A proline at the start of a short helix marked the binding site on the UEV domain of human tumor susceptibility gene 101 protein. Beside it lay tyrosines, valines and leucines, bordered by charged side chains.

Target sequence: AVSESQLKKMVSKYKYRDLTVRETVNVITLYKDLKPVLDSYVFNDGSSRELMNLTGTIPVPYRGNTYNIPICLWLLDTYPYNPPICFVKPTSSMTIKTGKHVDANGKIYLPYLHEWKHPQSDLLGLIQVMIVVFGDEPPVFSRP

Starting minibinder, 71 residues: EPPFSPEDREHIRRLLRRHLLKLLLNPGATLLLRIHDARTFVELATPEERRREPKGRRAARRFLREVAAAQ

Folding the sequences together gives this model.
Amino acid sequence: AVSESQLKKMVSKYKYRDLTVRETVNVITLYKDLKPVLDSYVFNDGSSRELMNLTGTIPVPYRGNTYNIPICLWLLDTYPYNPPICFVKPTSSMTIKTGKHVDANGKIYLPYLHEWKHPQSDLLGLIQVMIVVFGDEPPVFSRP
Amino acid sequence: EPPFSPEDREHIRRLLRRHLLKLLLNPGATLLLRIHDARTFVELATPEERRREPKGRRAARRFLREVAAAQ
């Protein structure tokens, strides 16, 4: 398990380190299959930045069953004042189902992200919105 | 990315309210999640819902007052 001190090191260059760590601890405590990872994020202009992401699965009830939906939440170094950049990350056994909330690259679009406002918006709220939206409109389906 | 209509927002809001109410009433949920969800539930209320103060909103507000009193 990743400790709070390890998280502080991961986000040492973030502008709001304590806020980012606090929310990350809350998320990984409640969602055991999400893990913090430090990695390079490549922006549309080709530049890259080392950012922390939360990657793994979240449990989504759908038609009486629970499905583990793989996601990756990238936290910008200005978090929590800007929303995470969020992706569905299909495994080899599944494919992305595009729609209003998920594009062909797996990027997630939600009013919650568009209308993001600290402190009303946070990672816990975002994950719960994802759970209800994906339980209504699943973002993946099994490969044949 | 398409823009979201007022209908899209309302649909998601309804799904979220139902979900949060289930979690608020679930004694197995952790205190952290229950506090977070109670606050969110109170904040999701439309002006009409605030005036009517439906049962779920009253329960969420009562819970938050109890948490504050226990500090």

Every structure and effect reported here came from computational prediction rather than measurement.

The binder's opening loop and first helix ran from target P111 toward V129 and V133, while its second helix met target L30, D122 and Q128. Each trial altered the best binder so far, called the parent.

## Trial 1: four positions

E1Q+D8L+L16F+H36R yielded a binder predicted to grip the target far less firmly than the parent. Binder D8 had formed a salt bridge with target K100, and binder H36 a hydrogen bond with target D122. The variant could not be placed reliably, and no single substitution could be blamed.

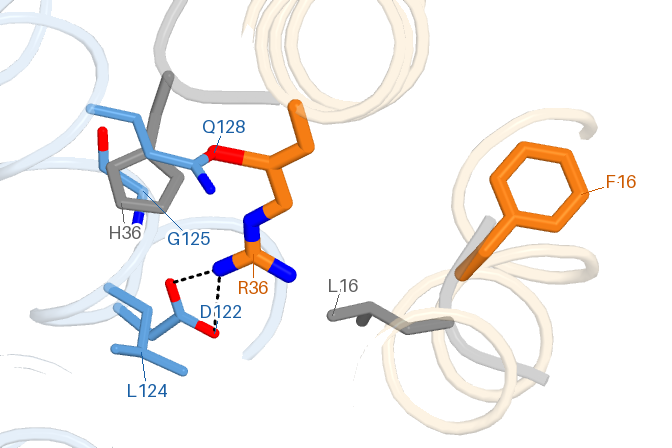
H36R and L16F near target D122, L124, G125 and Q128, with the parent overlaid on the new pose, old side chains gray, new ones orange and target residues blue. The close-ups each come from a single predicted structure, whose polar contacts are dashed; some don't hold up in repeat predictions, and the text doesn't count them.

## Trial 2: position 4

F4P greatly destabilized the modelled complex. In the binder's opening loop, F4 had nestled among target K100, H101, Y109, L110 and P111. No dependable pose emerged, but proline's small ring presumably could not fill the same space.

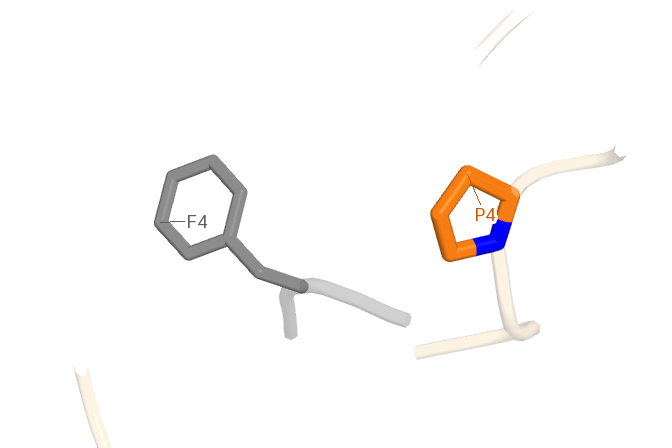
F4P, with the parent overlaid on the new pose.

## Trial 3: positions 8 and 16

With D8Y+L16Y, predicted binding came out far stronger than for the parent. Binder Y8 gave up the salt bridge but lay against target K100, H101 and P111, hydrogen bonding to H101. Binder Y16 kept target V129 and exchanged Q128 for Y112 and G125. Elsewhere, binder R13 gained a salt bridge to target E115.

The larger rings probably let the first helix cover more surface, though their contributions were not separated. This variant became the parent.

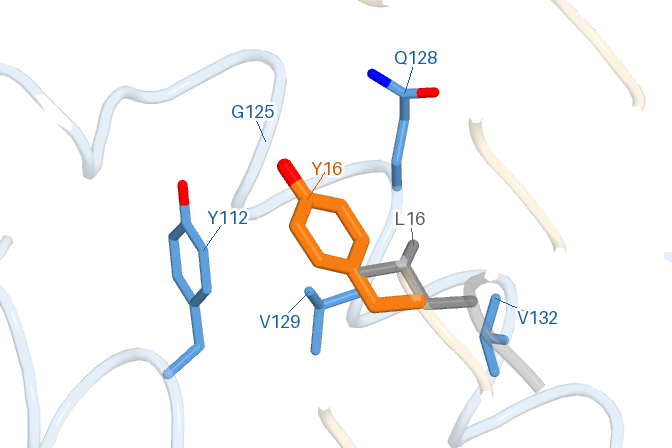
L16Y among target Y112, G125, Q128, V129 and V132.

## Trial 4: four positions

E1Q+F4P+I12T+L44S produced a binder expected to hold far less firmly than the parent. Along with the F4 ring, it gave up binder I12, which had touched target P111 and V133, and binder L44, which had touched target P119 and Q120. Lost nonpolar bulk may have mattered, but the new pose was too uncertain to tell.

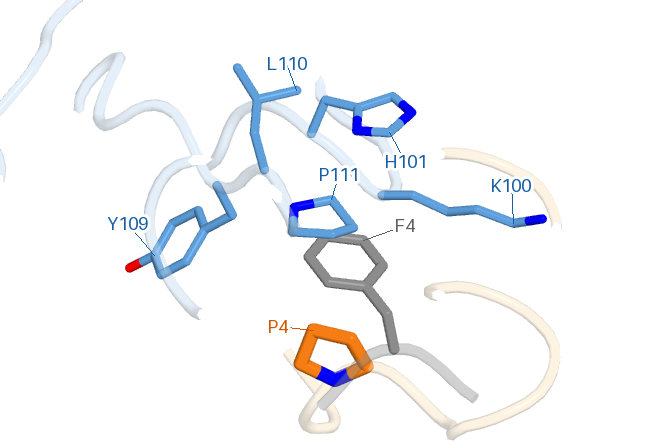
F4P beside target K100, H101, Y109, L110 and P111.

## Trial 5: position 13

R13I sharply destabilized the predicted complex, leaving no trustworthy pose. Isoleucine could not reproduce the salt bridge from the binder's first helix to target E115. A greasy, branched side chain may also have suited this helical position poorly, so the bridge was not necessarily the cause.

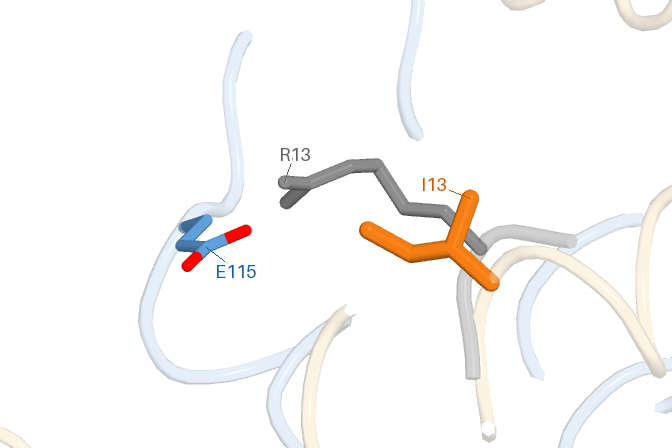
R13I beside target E115.

## Trial 6: four positions

With L15M+H19V+L32F+T46S, computed binding was far weaker. Binder L15 and H19 had covered target V132, binder L32 had met target N26 and L30, and binder T46 had lacked a steady partner. Without a reliable pose, the cost could not be assigned.

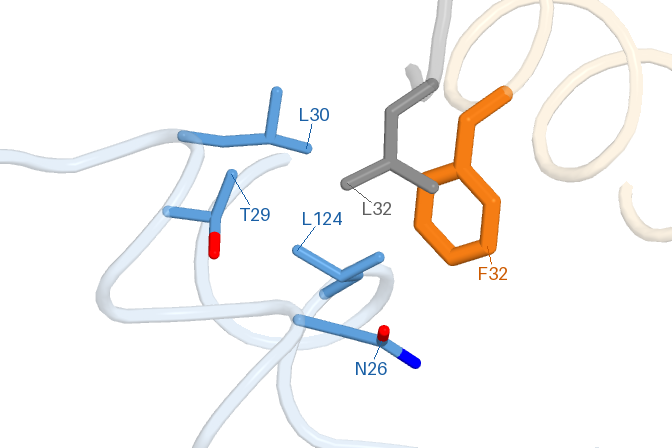
L32F near target N26, T29, L30 and L124.

## Trial 7: position 4

F4S gave a binder predicted to grip less firmly than the parent. The small, polar serine made no lasting contact, and binder Y8 and I12 lost target P111. Binder P3 came against target H101 and P111, perhaps partly replacing the missing ring.

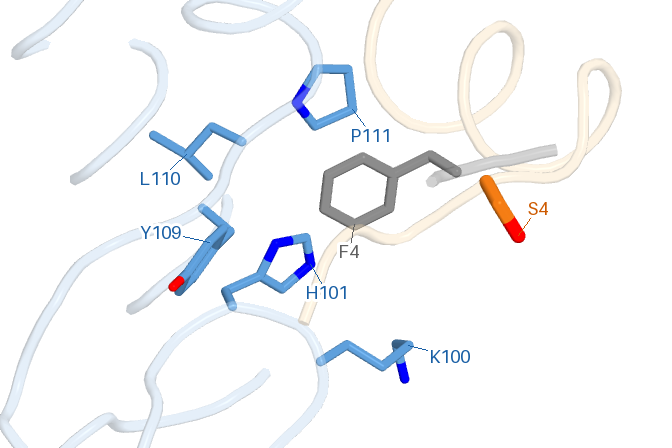
F4S beside target K100, H101, Y109, L110 and P111.

## Trial 8: position 32

L32N strongly destabilized the modelled complex. Leucine on the binder's second helix had rested against target N26 and L30, whereas asparagine only grazed L30, suggesting that this patch preferred a nonpolar partner. The binder's first helix also lost contacts with target P111 and Y112.

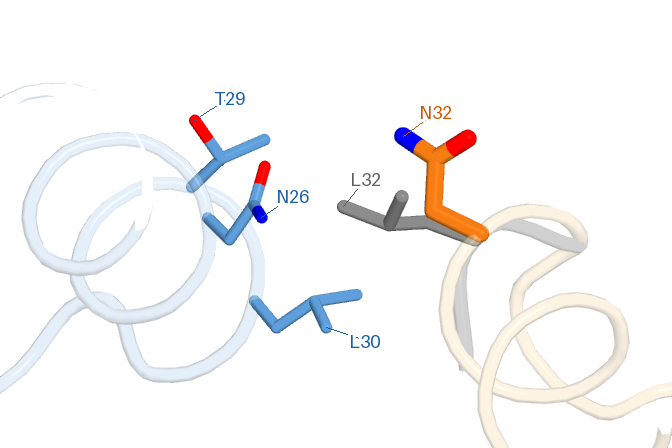
L32N near target N26, T29 and L30.

## Trial 9: position 1

With E1Q, predicted binding was probably weaker. Both side chains lay against target Y109. Binder Y8 and I12 lost target P111, while binder H19 gained a hydrogen bond to target Q128. The contacts did not clearly explain why removing this charge should matter.

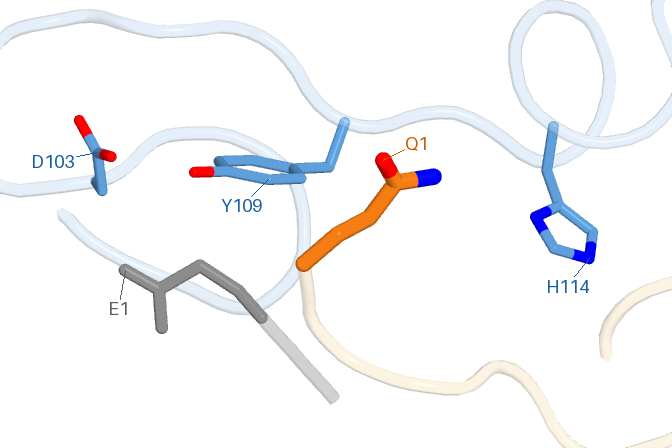
E1Q near target D103, Y109 and H114.

## Trial 10: positions 1 and 12

E1Q+I12T yielded a far looser predicted grip, with no settled pose. Since E1Q alone had carried only a probable cost, I12T appeared to add much of the damage. Threonine is smaller and more polar than isoleucine and, in this setting, may have covered target P111 and V133 less well.

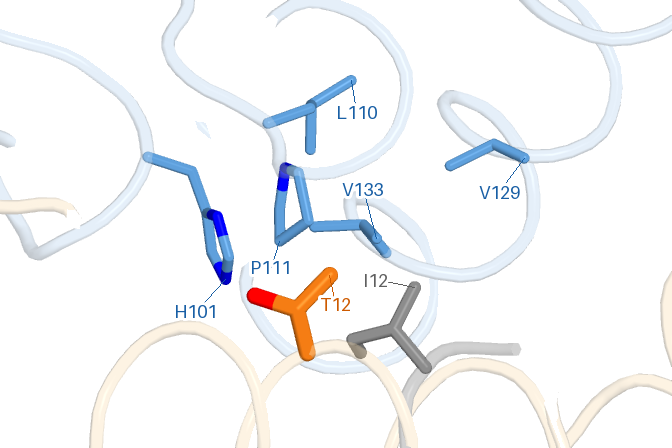
I12T among target H101, L110, P111, V129 and V133.

## Trial 11: four positions

Y16L+H19L+L33F+H36R greatly destabilized the computed complex. The substitutions removed the binder tyrosine that had reached target Y112 and changed the residues at 19, 33 and 36, all of which had touched target Q128. With both helices altered and no credible pose, the cause remained unresolved.

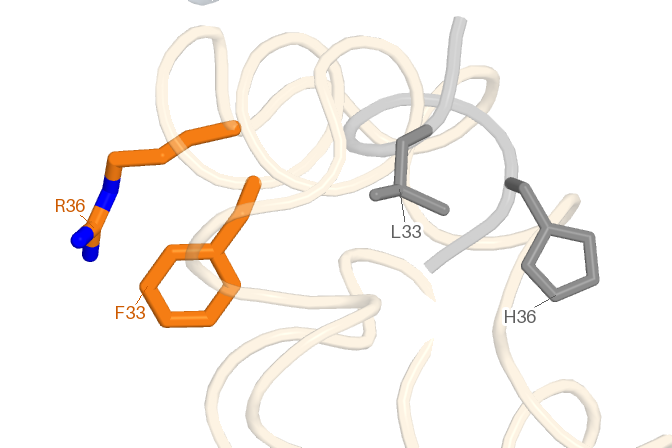
H36R and L33F, with the parent overlaid on the new pose.

## Trial 12: four positions

With E1Q+Y16L+H19G+H36R, modelled binding came out far weaker, and the placement was uncertain. Again the binder lost Y16 and H36. Glycine also removed the side chain that had met target Q128 and V132, and it may have loosened the first helix.

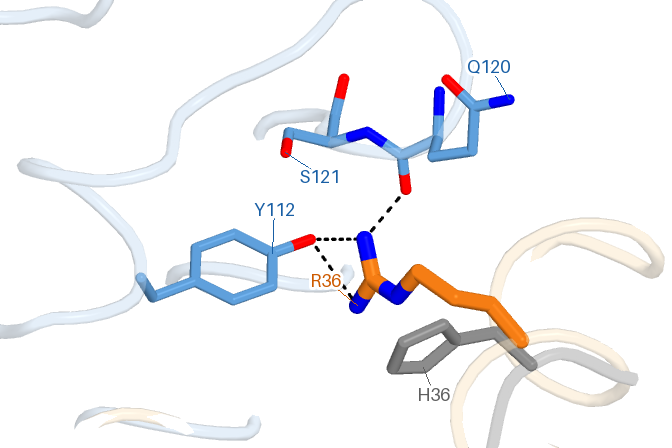
H36R near target Y112, Q120 and S121, with the parent overlaid on the new pose.

## Trial 13: position 4

F4P, now in the parent carrying Y8 and Y16, gave a binder predicted to hold far less firmly. Proline merely brushed target P111, where phenylalanine had also reached H101, Y109 and L110. Binder Y8 and I12 lost target P111 too, suggesting that F4 helped seat this parent's first helix.

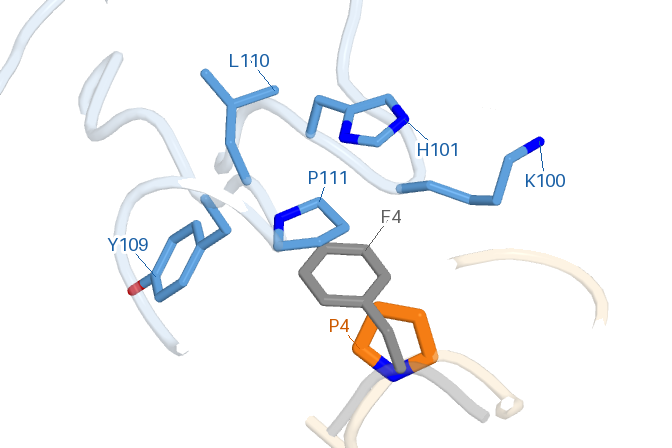
F4P beside target K100, H101, Y109, L110 and P111.

## Trial 14: four positions

R9L+Y16N+D37L+L44V severely destabilized the predicted complex. Leucines could not supply the hydrogen bonds from binder R9 to target H114 or from binder D37 to target Q128, and asparagine lacked tyrosine's broad face. Any of these could have contributed, as no clear pose emerged.

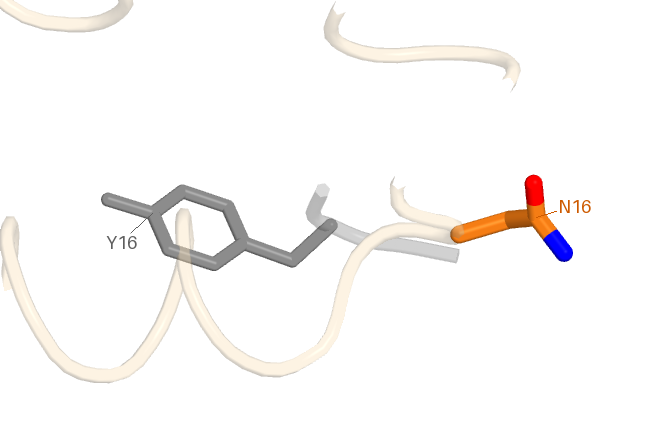
Y16N, with the parent overlaid on the new pose.

## Trial 15: four positions

With E1Q+F4P+I12T+T30P, predicted binding came out stronger than for the parent. Binder P4 now rested on target P111 and H114, while binder Q1, T12 and P30 kept their predecessors' partners. Binder H11 and L15 regained contacts with target D136 that the starting design had made. The salt bridge from binder R13 disappeared, so it was dispensable here.

The first three substitutions had fared badly alongside L44S in trial 4. Proline at 30, against target L30, may have stiffened the loop between the binder's helices and favored a seating that accommodated them, but T30P was never tested alone. All four were carried forward.

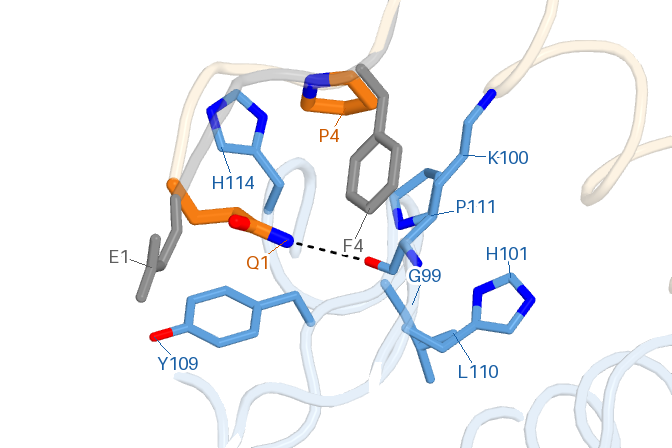
F4P and E1Q near target K100, H101, Y109, P111 and H114.

## Trial 16: positions 8 and 36

Y8L+H36R yielded a binder expected to grip far less firmly, with no reliable pose. Leucine could not keep the hydrogen bond from binder Y8 to target H101. Arginine might have paired with target D122, but was perhaps too long for histidine's place beside target L124. The two effects were not separated.

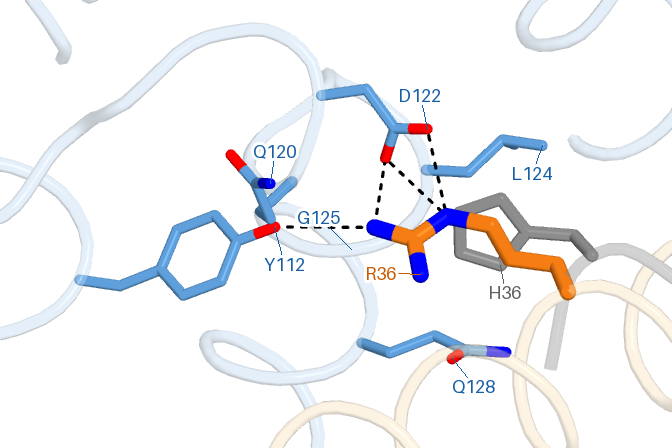
H36R among target Y112, Q120, D122, L124, G125 and Q128.

## Trial 17: position 44

L44S stabilized the modelled complex. In this parent, the second-helix leucine had no steady target contact, and serine only skimmed target Q120. A polar side chain may have suited this peripheral position, although the contacts did not explain the gain. The substitution was kept.

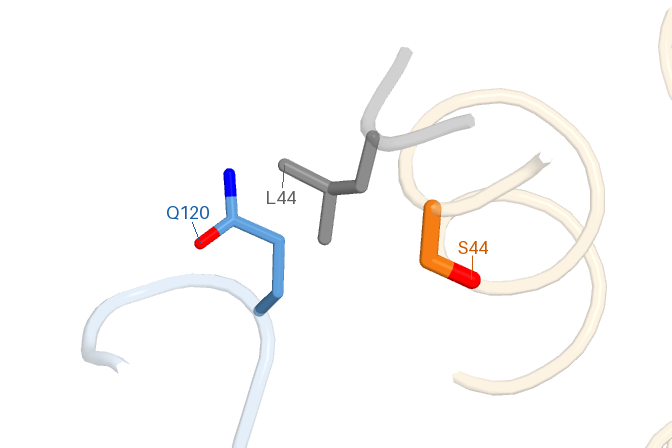
L44S near target Q120, with the parent overlaid on the new pose.

## Trial 18: position 37

With D37Y, computed binding came out far weaker. Aspartate on the binder's second helix had hydrogen bonded to target Q128. The bulky, uncharged tyrosine probably disrupted that pairing or crowded its neighbors, though the pose was too uncertain to show which.

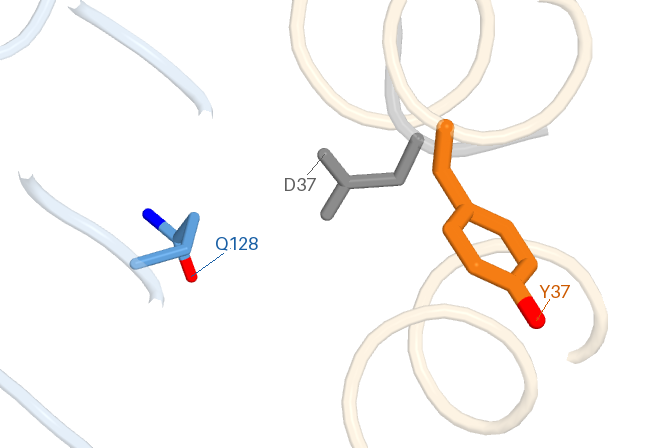
D37Y beside target Q128.

## What the predictions favored

The best design came from trial 17. It carried E1Q+F4P+D8Y+I12T+L16Y+T30P+L44S and was predicted to bind far more strongly than the start.

Final sequence: QPPPSPEYREHTRRLYRRHLLKLLLNPGAPLLLRIHDARTFVESATPEERRREPKGRRAARRFLREVAAAQ

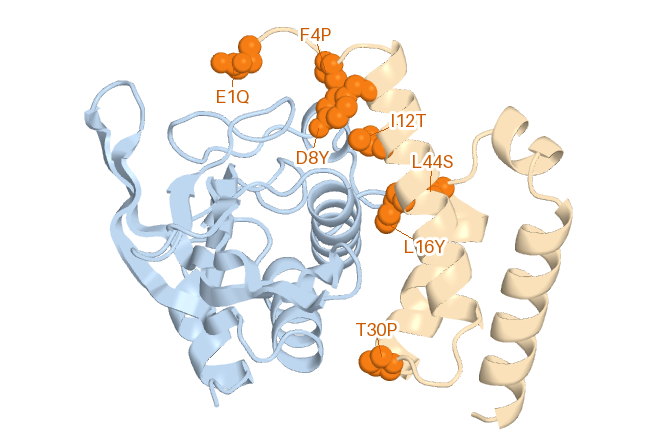
The final complex, with the target pale blue, the binder pale orange and side chains that differ from the start as orange spheres.

On the binder's first helix, the predictions favored a pair of tyrosines: Y8 against target K100, H101 and P111, and Y16 against target Y112, G125 and V129. Binder T12, L15 and H19 covered the patch formed by target V132 and V133, flanked by polar links from binder R9 to target E115 and from binder H11 to target D136. Arginine was preferred to isoleucine at binder position 13.

On the second helix, they favored nonpolar side chains against target L30, supplied by binder L32 and L33, and compact hydrogen bonding partners for target D122 and Q128, supplied by binder H36 and D37. Serine suited position 44. The predictions argued against asparagine at 32 and tyrosine at 37, and every variant containing H36R fared poorly, although that substitution never came alone.

Binder positions 4 and 12 depended on context. Phenylalanine and isoleucine were preferred while threonine occupied position 30, and smaller replacements were favored only in a combination that included P30. A substitution's predicted value therefore belonged to the parent and the companions with which it was tested.